Reading an antibody interface with TonB

The starting design is an antibody Fv that sits against the strands of the energy transducer TonB from Parashewanella hymeniacidonis, reaching nearby loops and a helix. Structures and outcomes here are all computed rather than measured, with each substitution judged from its predicted interface.

Target sequence: MPINAAGKFNQYWITEKDQQNTILTLKQRNLLQKHSVKVVATYLVDSNGNVYDVKITESNGEGLFAEKVKLSLQRRVYKPAKTNPNRQPVYNRSQAEFAINKK

Starting design: VH: EVQLVESGGGLVQPGGSLRLSCAASGYTESFRTINWVRQAPGKGLEWVGRIYAKYKNIQYSGKFKGRFTISADTSKNTAYLQMNSLRAEDTAVYYCARSDIELDPALVVWGQGTLVTVSS VL: DIQMTQSPSSLSASVGDRVTITCRSSQSLQDNNGNNLLEWYQQKPGKAPKLLIYKASTLQSGVPSRFSGSGSGTDFTLTISSLQPEDFATYYCFQNFFRPLTFGQGTKVEIK

A model of the two together, with the target as the first chain:
């Protein structure tokens, strides 16, 4: 029975596996030259730390980063935080951000 | 400025079908969600479902999934609500509504509503 | 599903009164960024709803400053500091946090 993490997601689940594709298309790179991109998603983390039911709900990125976020979340695996010994499933709404680092 | 206009409402018999349209005009972005919200006569507001038009990600209230189908035609800036197996309790004004605040899903733009009456 | 309960179901008030309407959700509406995905809508008879407040406390553009929202988590309040004749309407809270999205049952504000 999932509950809302209520801004306390890290008290329930901690990232164990996170594979992110860092390759950007030309359109993605060009957009990031203009501004950072934020993508808002909702998802479920089950009692095994697996991510389900990923939905992109908002973005300022013209759709260019939505699939990248969705795939990243679908591949992510979590382990229970020390404060979550019972492996409580949670709903989460979170925001990912993409920006170009300059050196 | 974005405007929404619903159409396609009318009188239909129980068991019938009806397709509602929600046409958007003005400058629009394809990533805005379009929501369908209904209101039975003298009753409160009820969310039916939504579509994230760019990705056709569709979410339904469980009450309506299976009888109602949401779709969109982005080339026409139009969302649709296909209603099948209509019942008397589906009688309502149907609104479409969309977001217009960056990174916030709040329902800023509403159409005028279209009345669906399901009656013998 | 997240259930939304408004109180009161109706109230009578005079122009100039301070009016408060409460909304309680069955689960927290706070996301991982600290935002509360709770909105307030005003609806007049025969008209579409109008957004007043989003993220629990942010006033929508063009909405008079006599409207304010407060609360977090599960308990939220809409306040009208000095009721005006055009404010007699039905008010709905709405959770836009997680599917299925749900409205409160509404609060009718009537002239006394």
């Amino acid at each position: 029975m999932p509950i809302n993490a209520a801004g306390k997601f890290n008290q329930y689940w901690i990232t164990e596996k996170d594979q992110q594709n860092t390759i950007l298309t030309l359109k993605q790179r060009n957009l990031l030259q203009k501004h950072s991109v934020k993508v808002v998603a909702t998802y479920l983390v089950d009692s095994n730390g697996n991510v389900y039911d990923v939905k992109i709900t908002e973005s300022n990125g013209e759709g260019l980063f939505a699939e990248k976020v969705k795939l990243s979340l679908q591949r992510r695996v979590y382990k229970p935080a020390k404060t979550n010994p019972n492996r409580q499933p949670v709903y989460n709404r979170s925001q990912a951000e993409f920006a170009i680092n300059k050196k | 400025e974005v405007q929404l206009v619903e159409s396609g409402g009318g009188l239909v018999q129980p068991g019938g079908s009806l397709r509602l349209s929600c046409a958007a005009s003005g400058y629009t972005e394809s990533f805005r969600t379009i929501n369908w919200v209904r209101q039975a006569p003298g009753k409160g507001l009820e969310w039916v479902g939504r579509i994230y038009a760019k990705y056709k990600n569709i979410q339904y209230s469980g009450k309506f999934k299976g009888r109602f189908t949401i779709s969109a035609d982005t080339s026409k800036n139009t969302a649709y609500l296909q209603m099948n197996s209509l019942r008397a309790e589906d009688t309502a004004v149907y609104y479409c509504a969309r977001s217009d605040i960056e990174l916030d899903p709040a329902l800023v733009v509403w159409g005028q509503g279209t009345l669906v009456t399901v009656s013998s | 599903d997240i259930q939304m309960t408004q109180s009161p179901s109706s109230l009578s008030a005079s122009v100039g009164d301070r009016v408060t309407i409460t909304c309680r959700s069955s689960q927290s509406l706070q996301d991982n960024n600290g935002n509360n995905l709770l909105e307030w809508y005003q609806q007049k008879p025969g008209k579409a709803p109008k957004l007043l407040i989003y993220k629990a406390s942010t006033l929508q553009s063009g909405v008079p400053s006599r409207f304010s929202g407060s609360g977090s988590g599960t308990d939220f309040t809409l306040t009208i500091s000095s009721l005006q004749p055009e404010d007699f309407a039905t008010y709905y809270c709405f959770q836009n946090f997680f599917r299925p999205l749900t409205f409160g049952q509404g609060t009718k504000v009537e002239i006394k």

H: and L: mark the antibody's heavy and light chains, and unprefixed residues are TonB's. Numbering is sequential along each chain. CDR-H2 rests on I56, T57, G63 and A66, while CDR-H3 covers K38 and E58 to N60. CDR-L1 hydrogen-bonds to N4 and R93, and CDR-L3 meets T42, D53 and Y91. Each round modifies the best design so far, called the current lead.

Problem 1. In CDR-L1, L:S28 touches A6 and hydrogen-bonds to N4 through its backbone, while L:L37 lies against R93. What do L:S28T and L:L37I do?

Solution. Computed binding goes down, so the starting design stays. The variant has no reliable placement. Both new side chains branch close to the backbone, which may disturb the loop.

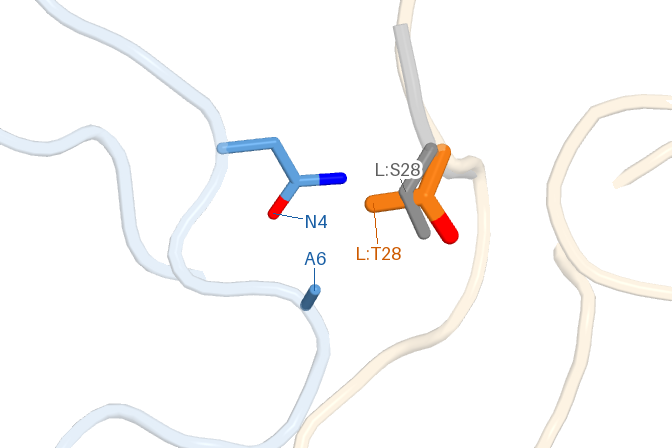
L:S28T near N4 and A6, with the old side chain gray, the new one orange and target residues blue. These views use one predicted model apiece and draw its polar contacts as dashes; a bond that most other predictions lack is treated as absent in the text.

Problem 2. H:F31 in CDR-H1 has no consistent target contact, and L:S28 meets N4 and A6. How does H:F31Y fare alongside L:S28R?

Solution. The pair is predicted to weaken binding greatly and is dropped. With no dependable pose, contacts cannot show whether the added hydroxyl, the long cation or both are responsible.

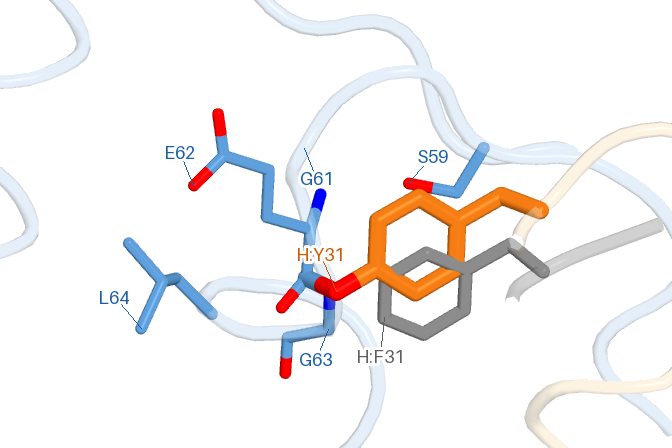
H:F31Y with S59, E62, G63 and L64.

Problem 3. H:Y52 in CDR-H2 rests on I56 and T57, and H:L103 in CDR-H3 on K38, E58 and S59. What follows from H:Y52G with H:L103Y?

Solution. Computed binding falls sharply, and neither is kept. The pose is uncertain, but glycine may leave a gap where the ring lay, and tyrosine may crowd the leucine's site.

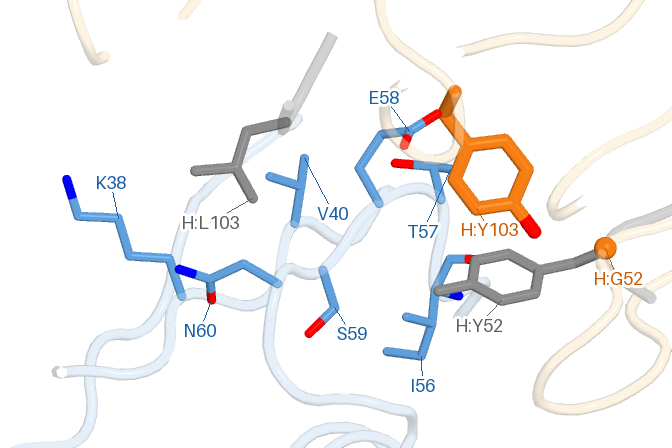
H:L103Y and H:Y52G overlaid on the earlier pose, with K38, V40 and I56 to N60.

Problem 4. H:N57 in CDR-H2 only grazes I56, as H:D104 in CDR-H3 does E58. What happens with H:N57D and H:D104N?

Solution. Computed binding goes up, making this the current lead. H:D57 packs against K55 and I56, hydrogen-bonds to the I56 backbone and forms a salt bridge with K70. H:T33 gains a hydrogen bond to the T57 backbone and H:Y55 reaches E67 and K70, though L:N32 lets go of R93 and S94. The new charge pair is a plausible cause, but H:N104, still grazing E58, may also help by removing a like charge.

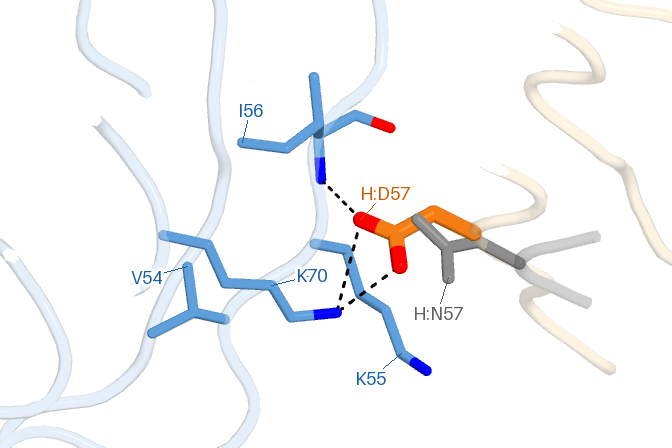
H:N57D with V54, K55, I56 and K70.

Problem 5. In CDR-L1, L:Q27 now hydrogen-bonds to Y91 as well as the N4 backbone, and L:L37 touches R93. What comes of L:Q27A with L:L37P?

Solution. They are predicted to weaken binding substantially and are discarded. L:A27 makes no lasting contact, while L:P37 still meets R93. L:F98 leaves T42 and L44, although L:N32 and L:N33 gain hydrogen bonds to the target backbone. Either the missing glutamine amide or proline's constraint on the loop could explain the decline.

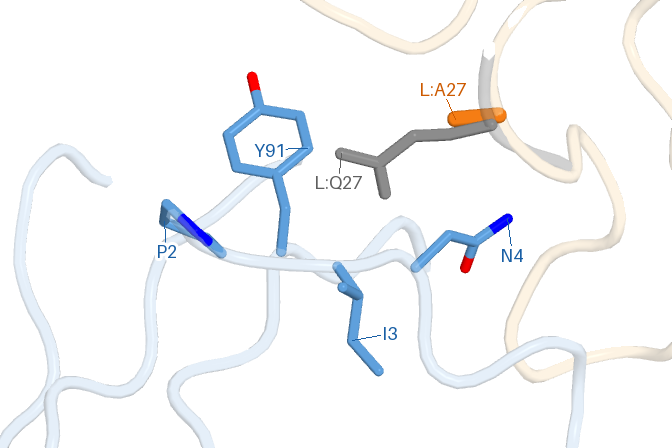
L:Q27A with P2, I3, N4 and Y91.

Problem 6. H:D57 engages K55, I56 and K70, and H:P105 in CDR-H3 sits against E58. How do H:D57Q and H:P105K compare with the current lead?

Solution. Computed binding drops steeply, so the lead stands. No trustworthy pose emerges. Glutamine removes the charge that paired with K70, and lysine may loosen a loop that proline stiffened.

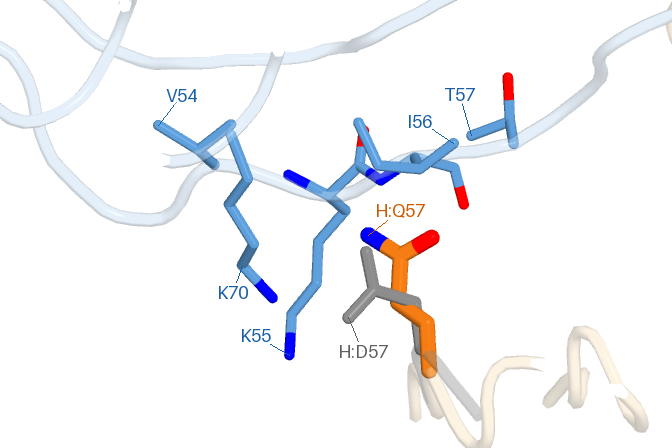
H:D57Q overlaid on the earlier pose, with V54 to T57 and K70.

Problem 7. H:F31 still lacks a steady partner on TonB. What does H:F31Y do alone?

Solution. It is predicted to weaken binding greatly, and phenylalanine stays. The tyrosine reaches E62, but H:T33 loses its bond to T57 and L:F97 leaves Y91. Accommodating the hydroxyl may shift the antibody, so a new contact can come at a net cost.

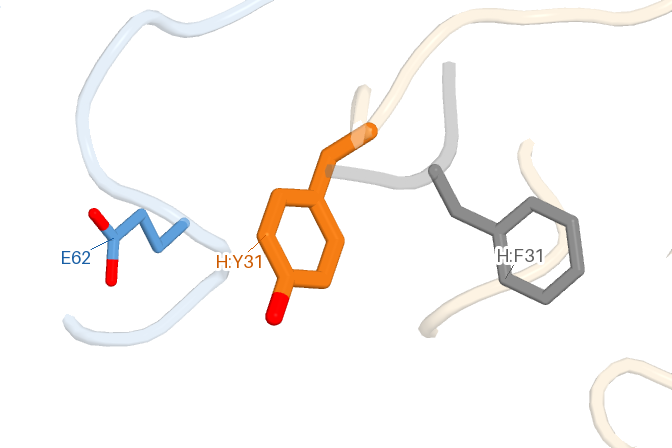
H:F31Y with E62.

Problem 8. L:F97 in CDR-L3 lies against N4, Y91 and R93. What is the effect of L:F97L?

Solution. Computed binding goes far down, and the substitution is set aside. The variant cannot be placed with confidence. Leucine is smaller and lacks the flat ring, which may matter in this particular lead.

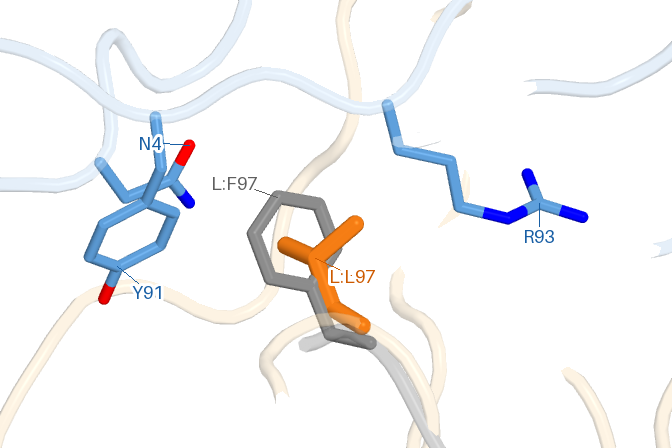
L:F97L overlaid on the earlier pose, with N4, Y91 and R93.

Problem 9. H:Y52 covers the strand residues I56 and T57. How does H:Y52D fare?

Solution. Computed binding falls heavily, so tyrosine remains. Aspartate merely brushes I56. H:D57 gains a salt bridge with K55, but the hydrogen bonds from H:T33 to T57 and L:Q27 to Y91 vanish, and H:Y55 leaves E67. A short acid probably cannot replace the ring's packing, particularly near the acidic E58.

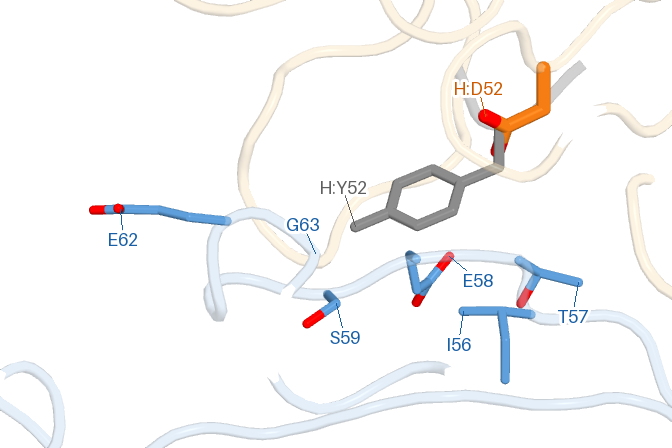
H:Y52D with I56 to S59, E62 and G63.

Problem 10. H:D57 touches K55, bonds to the I56 backbone and pairs with K70. What does H:D57W bring?

Solution. This substitution is predicted to weaken binding severely and is rejected. There is no reliable pose to inspect, but a bulky neutral ring cannot form the salt bridge. Together with the asparagine and glutamine variants, this suggests a preference for a compact acid.

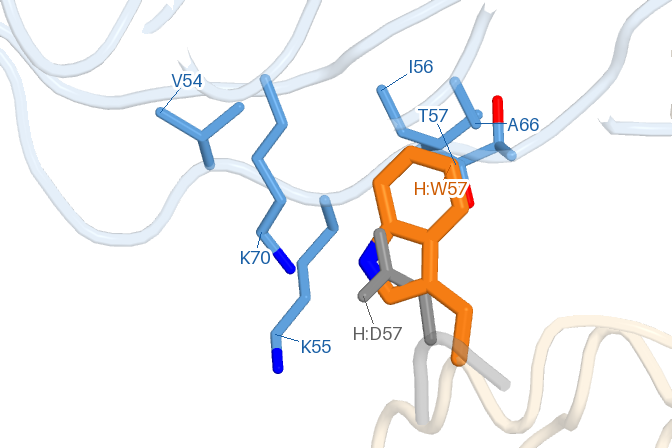
H:D57W overlaid on the earlier pose, with V54 to T57, A66 and K70.

Problem 11. In CDR-H2, H:K54 rests on E62, and the H:I58 backbone hydrogen-bonds to K55. What results from H:K54G with H:I58T?

Solution. The pair is predicted to strengthen binding and joins the current lead. H:G54 just skims G63, and H:T58 keeps the backbone bond. H:F31 now meets E62 and H:Y52 extends to E58, while H:Y55 leaves I56. Removing the long lysine may let neighbouring rings settle, though its effect cannot be separated from the threonine's.

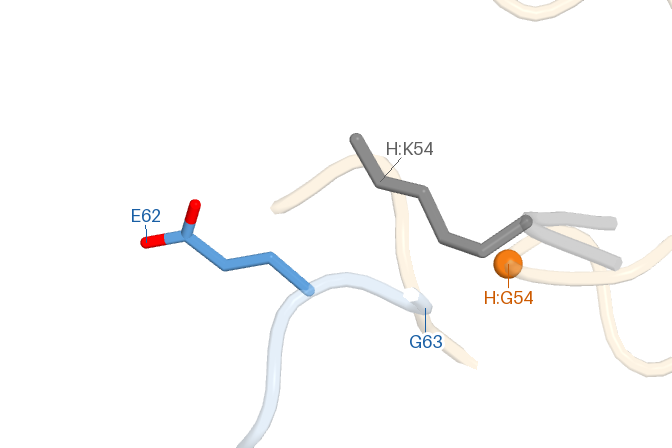
H:K54G with E62 and G63.

Problem 12. H:P105 touches E58, while L:F98 in CDR-L3 spans T42, Y43, L44 and Y91. What do H:P105H and L:F98Y do?

Solution. Computed binding goes down, and neither is carried forward. Histidine keeps E58, adds V40 and hydrogen-bonds to R93, but L:Y98 trades its whole patch for N4. Heavy-chain contacts also shuffle, with H:Y52 gaining S59 and H:L103 losing K38 and S59. The added hydroxyl may suit the largely nonpolar patch poorly, or histidine may displace CDR-H3.

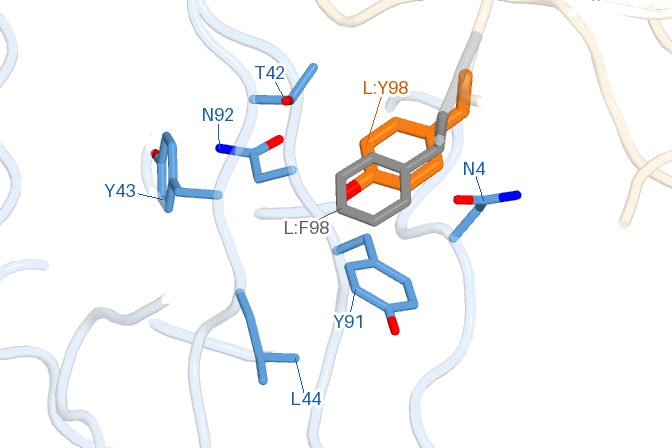
L:F98Y with N4, T42 to L44, Y91 and N92.

Problem 13. In the current lead, L:F97 contacts N4 and R93. What does L:F97L do here?

Solution. Computed binding goes up, and leucine is adopted. It touches only R93. L:N32 regains its backbone bond with R93 and its contact with S94, while hydrogen bonds from L:N32 to N92 and H:E102 to N60 disappear. Only H:K54G and H:I58T distinguish this from round 8, so the effect depends on the background. Perhaps the ring, already away from Y91, has become dispensable.

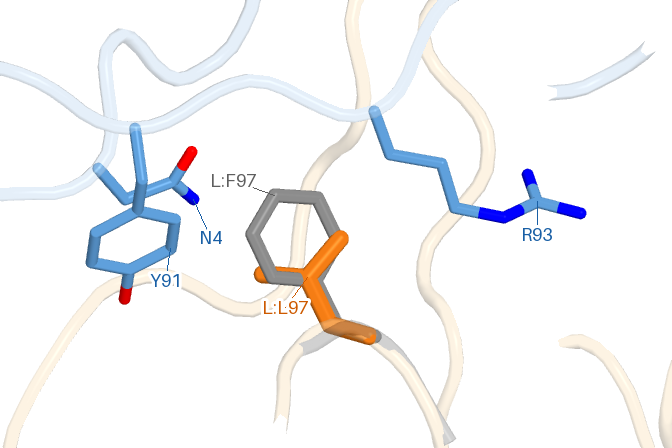
L:F97L with N4, Y91 and R93.

Problem 14. H:Y52 now lies across I56, T57 and E58. What follows from H:Y52R?

Solution. Arginine is predicted to weaken binding greatly and is not retained. It could in principle pair with E58, but no convincing pose appears. As with glycine and aspartate, the missing aromatic surface is a likely cause.

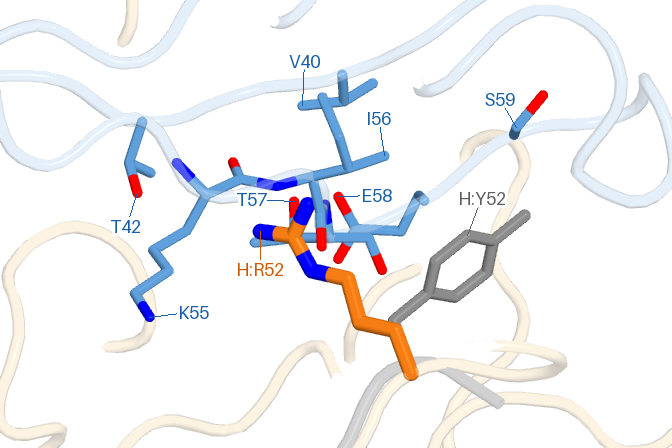
H:Y52R overlaid on the earlier pose, with V40, T42 and K55 to S59.

Problem 15. H:Y52 covers I56 to E58, and H:P105 also meets E58. How does H:Y52N fare with H:P105I?

Solution. Computed binding plunges, leaving the lead unchanged. The placement is unresolved. Losing the tyrosine ring fits the earlier rounds, although replacing proline with a branched side chain may contribute.

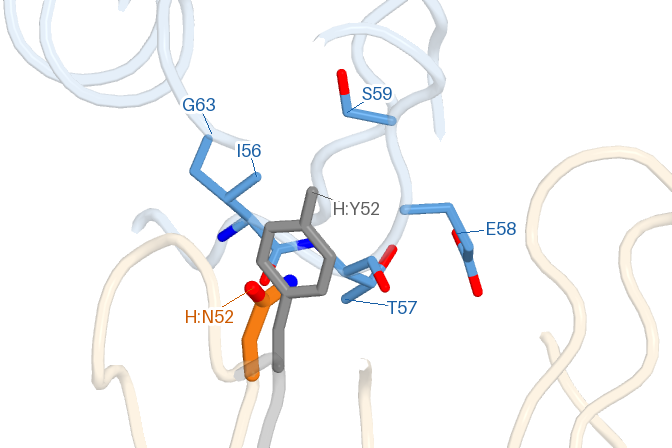
H:Y52N overlaid on the earlier pose, with I56 to S59 and G63.

Problem 16. H:S30 in CDR-H1 has no regular target contact, and H:L103 rests on K38 and S59. What happens with H:S30L and H:L103F?

Solution. Computed binding goes down sharply, and both are dropped. H:L30 finds no steady partner. H:F103 keeps K38 and S59 and adds N60, but H:E102 loses N60 and L:Q27 loses Y91. The ring may crowd its neighbour, as tyrosine might in round 3, though neither is tested alone.

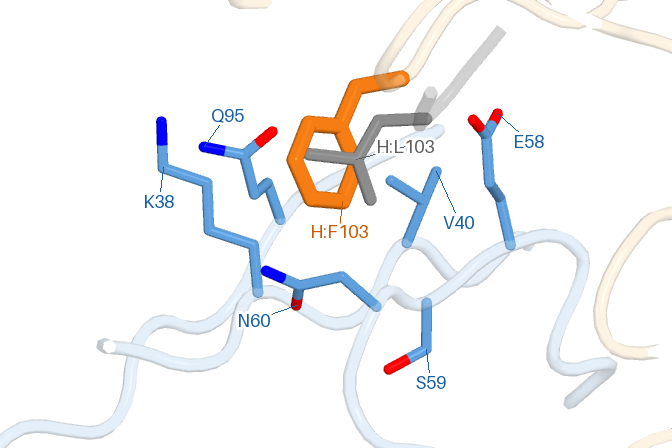
H:L103F with K38, V40, E58 to N60 and Q95.

The best design overall comes from round 13 and carries H:K54G, H:N57D, H:I58T, H:D104N and L:F97L. Its interface is confidently modelled, and its predicted binding is far stronger than the starting design's.

Final design: VH: EVQLVESGGGLVQPGGSLRLSCAASGYTESFRTINWVRQAPGKGLEWVGRIYAGYKDTQYSGKFKGRFTISADTSKNTAYLQMNSLRAEDTAVYYCARSDIELNPALVVWGQGTLVTVSS VL: DIQMTQSPSSLSASVGDRVTITCRSSQSLQDNNGNNLLEWYQQKPGKAPKLLIYKASTLQSGVPSRFSGSGSGTDFTLTISSLQPEDFATYYCFQNLFRPLTFGQGTKVEIK

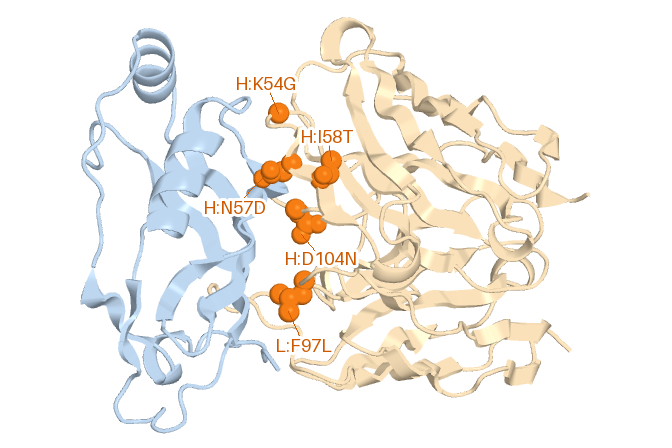
The whole final complex, with TonB pale blue, the antibody pale orange and side chains that differ from the start as orange spheres.

Against TonB, the predictions most clearly favor tyrosine at H:52, lying across I56 to E58, and a short acid at H:57, reaching the I56 backbone and K70. They also prefer phenylalanine to tyrosine at H:31. Evidence from paired substitutions supports glycine at H:54, threonine at H:58, leucine at H:103, a neutral amide at H:104 and proline at H:105.

On the light chain, the favored design keeps the amide of L:Q27 by N4 and Y91, and the nonpolar ring of L:F98 over T42 to L44. Salt bridges join L:D31 to R93 and L:R99 to D53, though neither position is varied. Leucine at L:97 is favored only with H:G54 and H:T58 in place. The predictions argue against removing the H:52 ring, putting a larger neutral residue at H:57, or adding bulk that wins a local contact at the expense of established ones.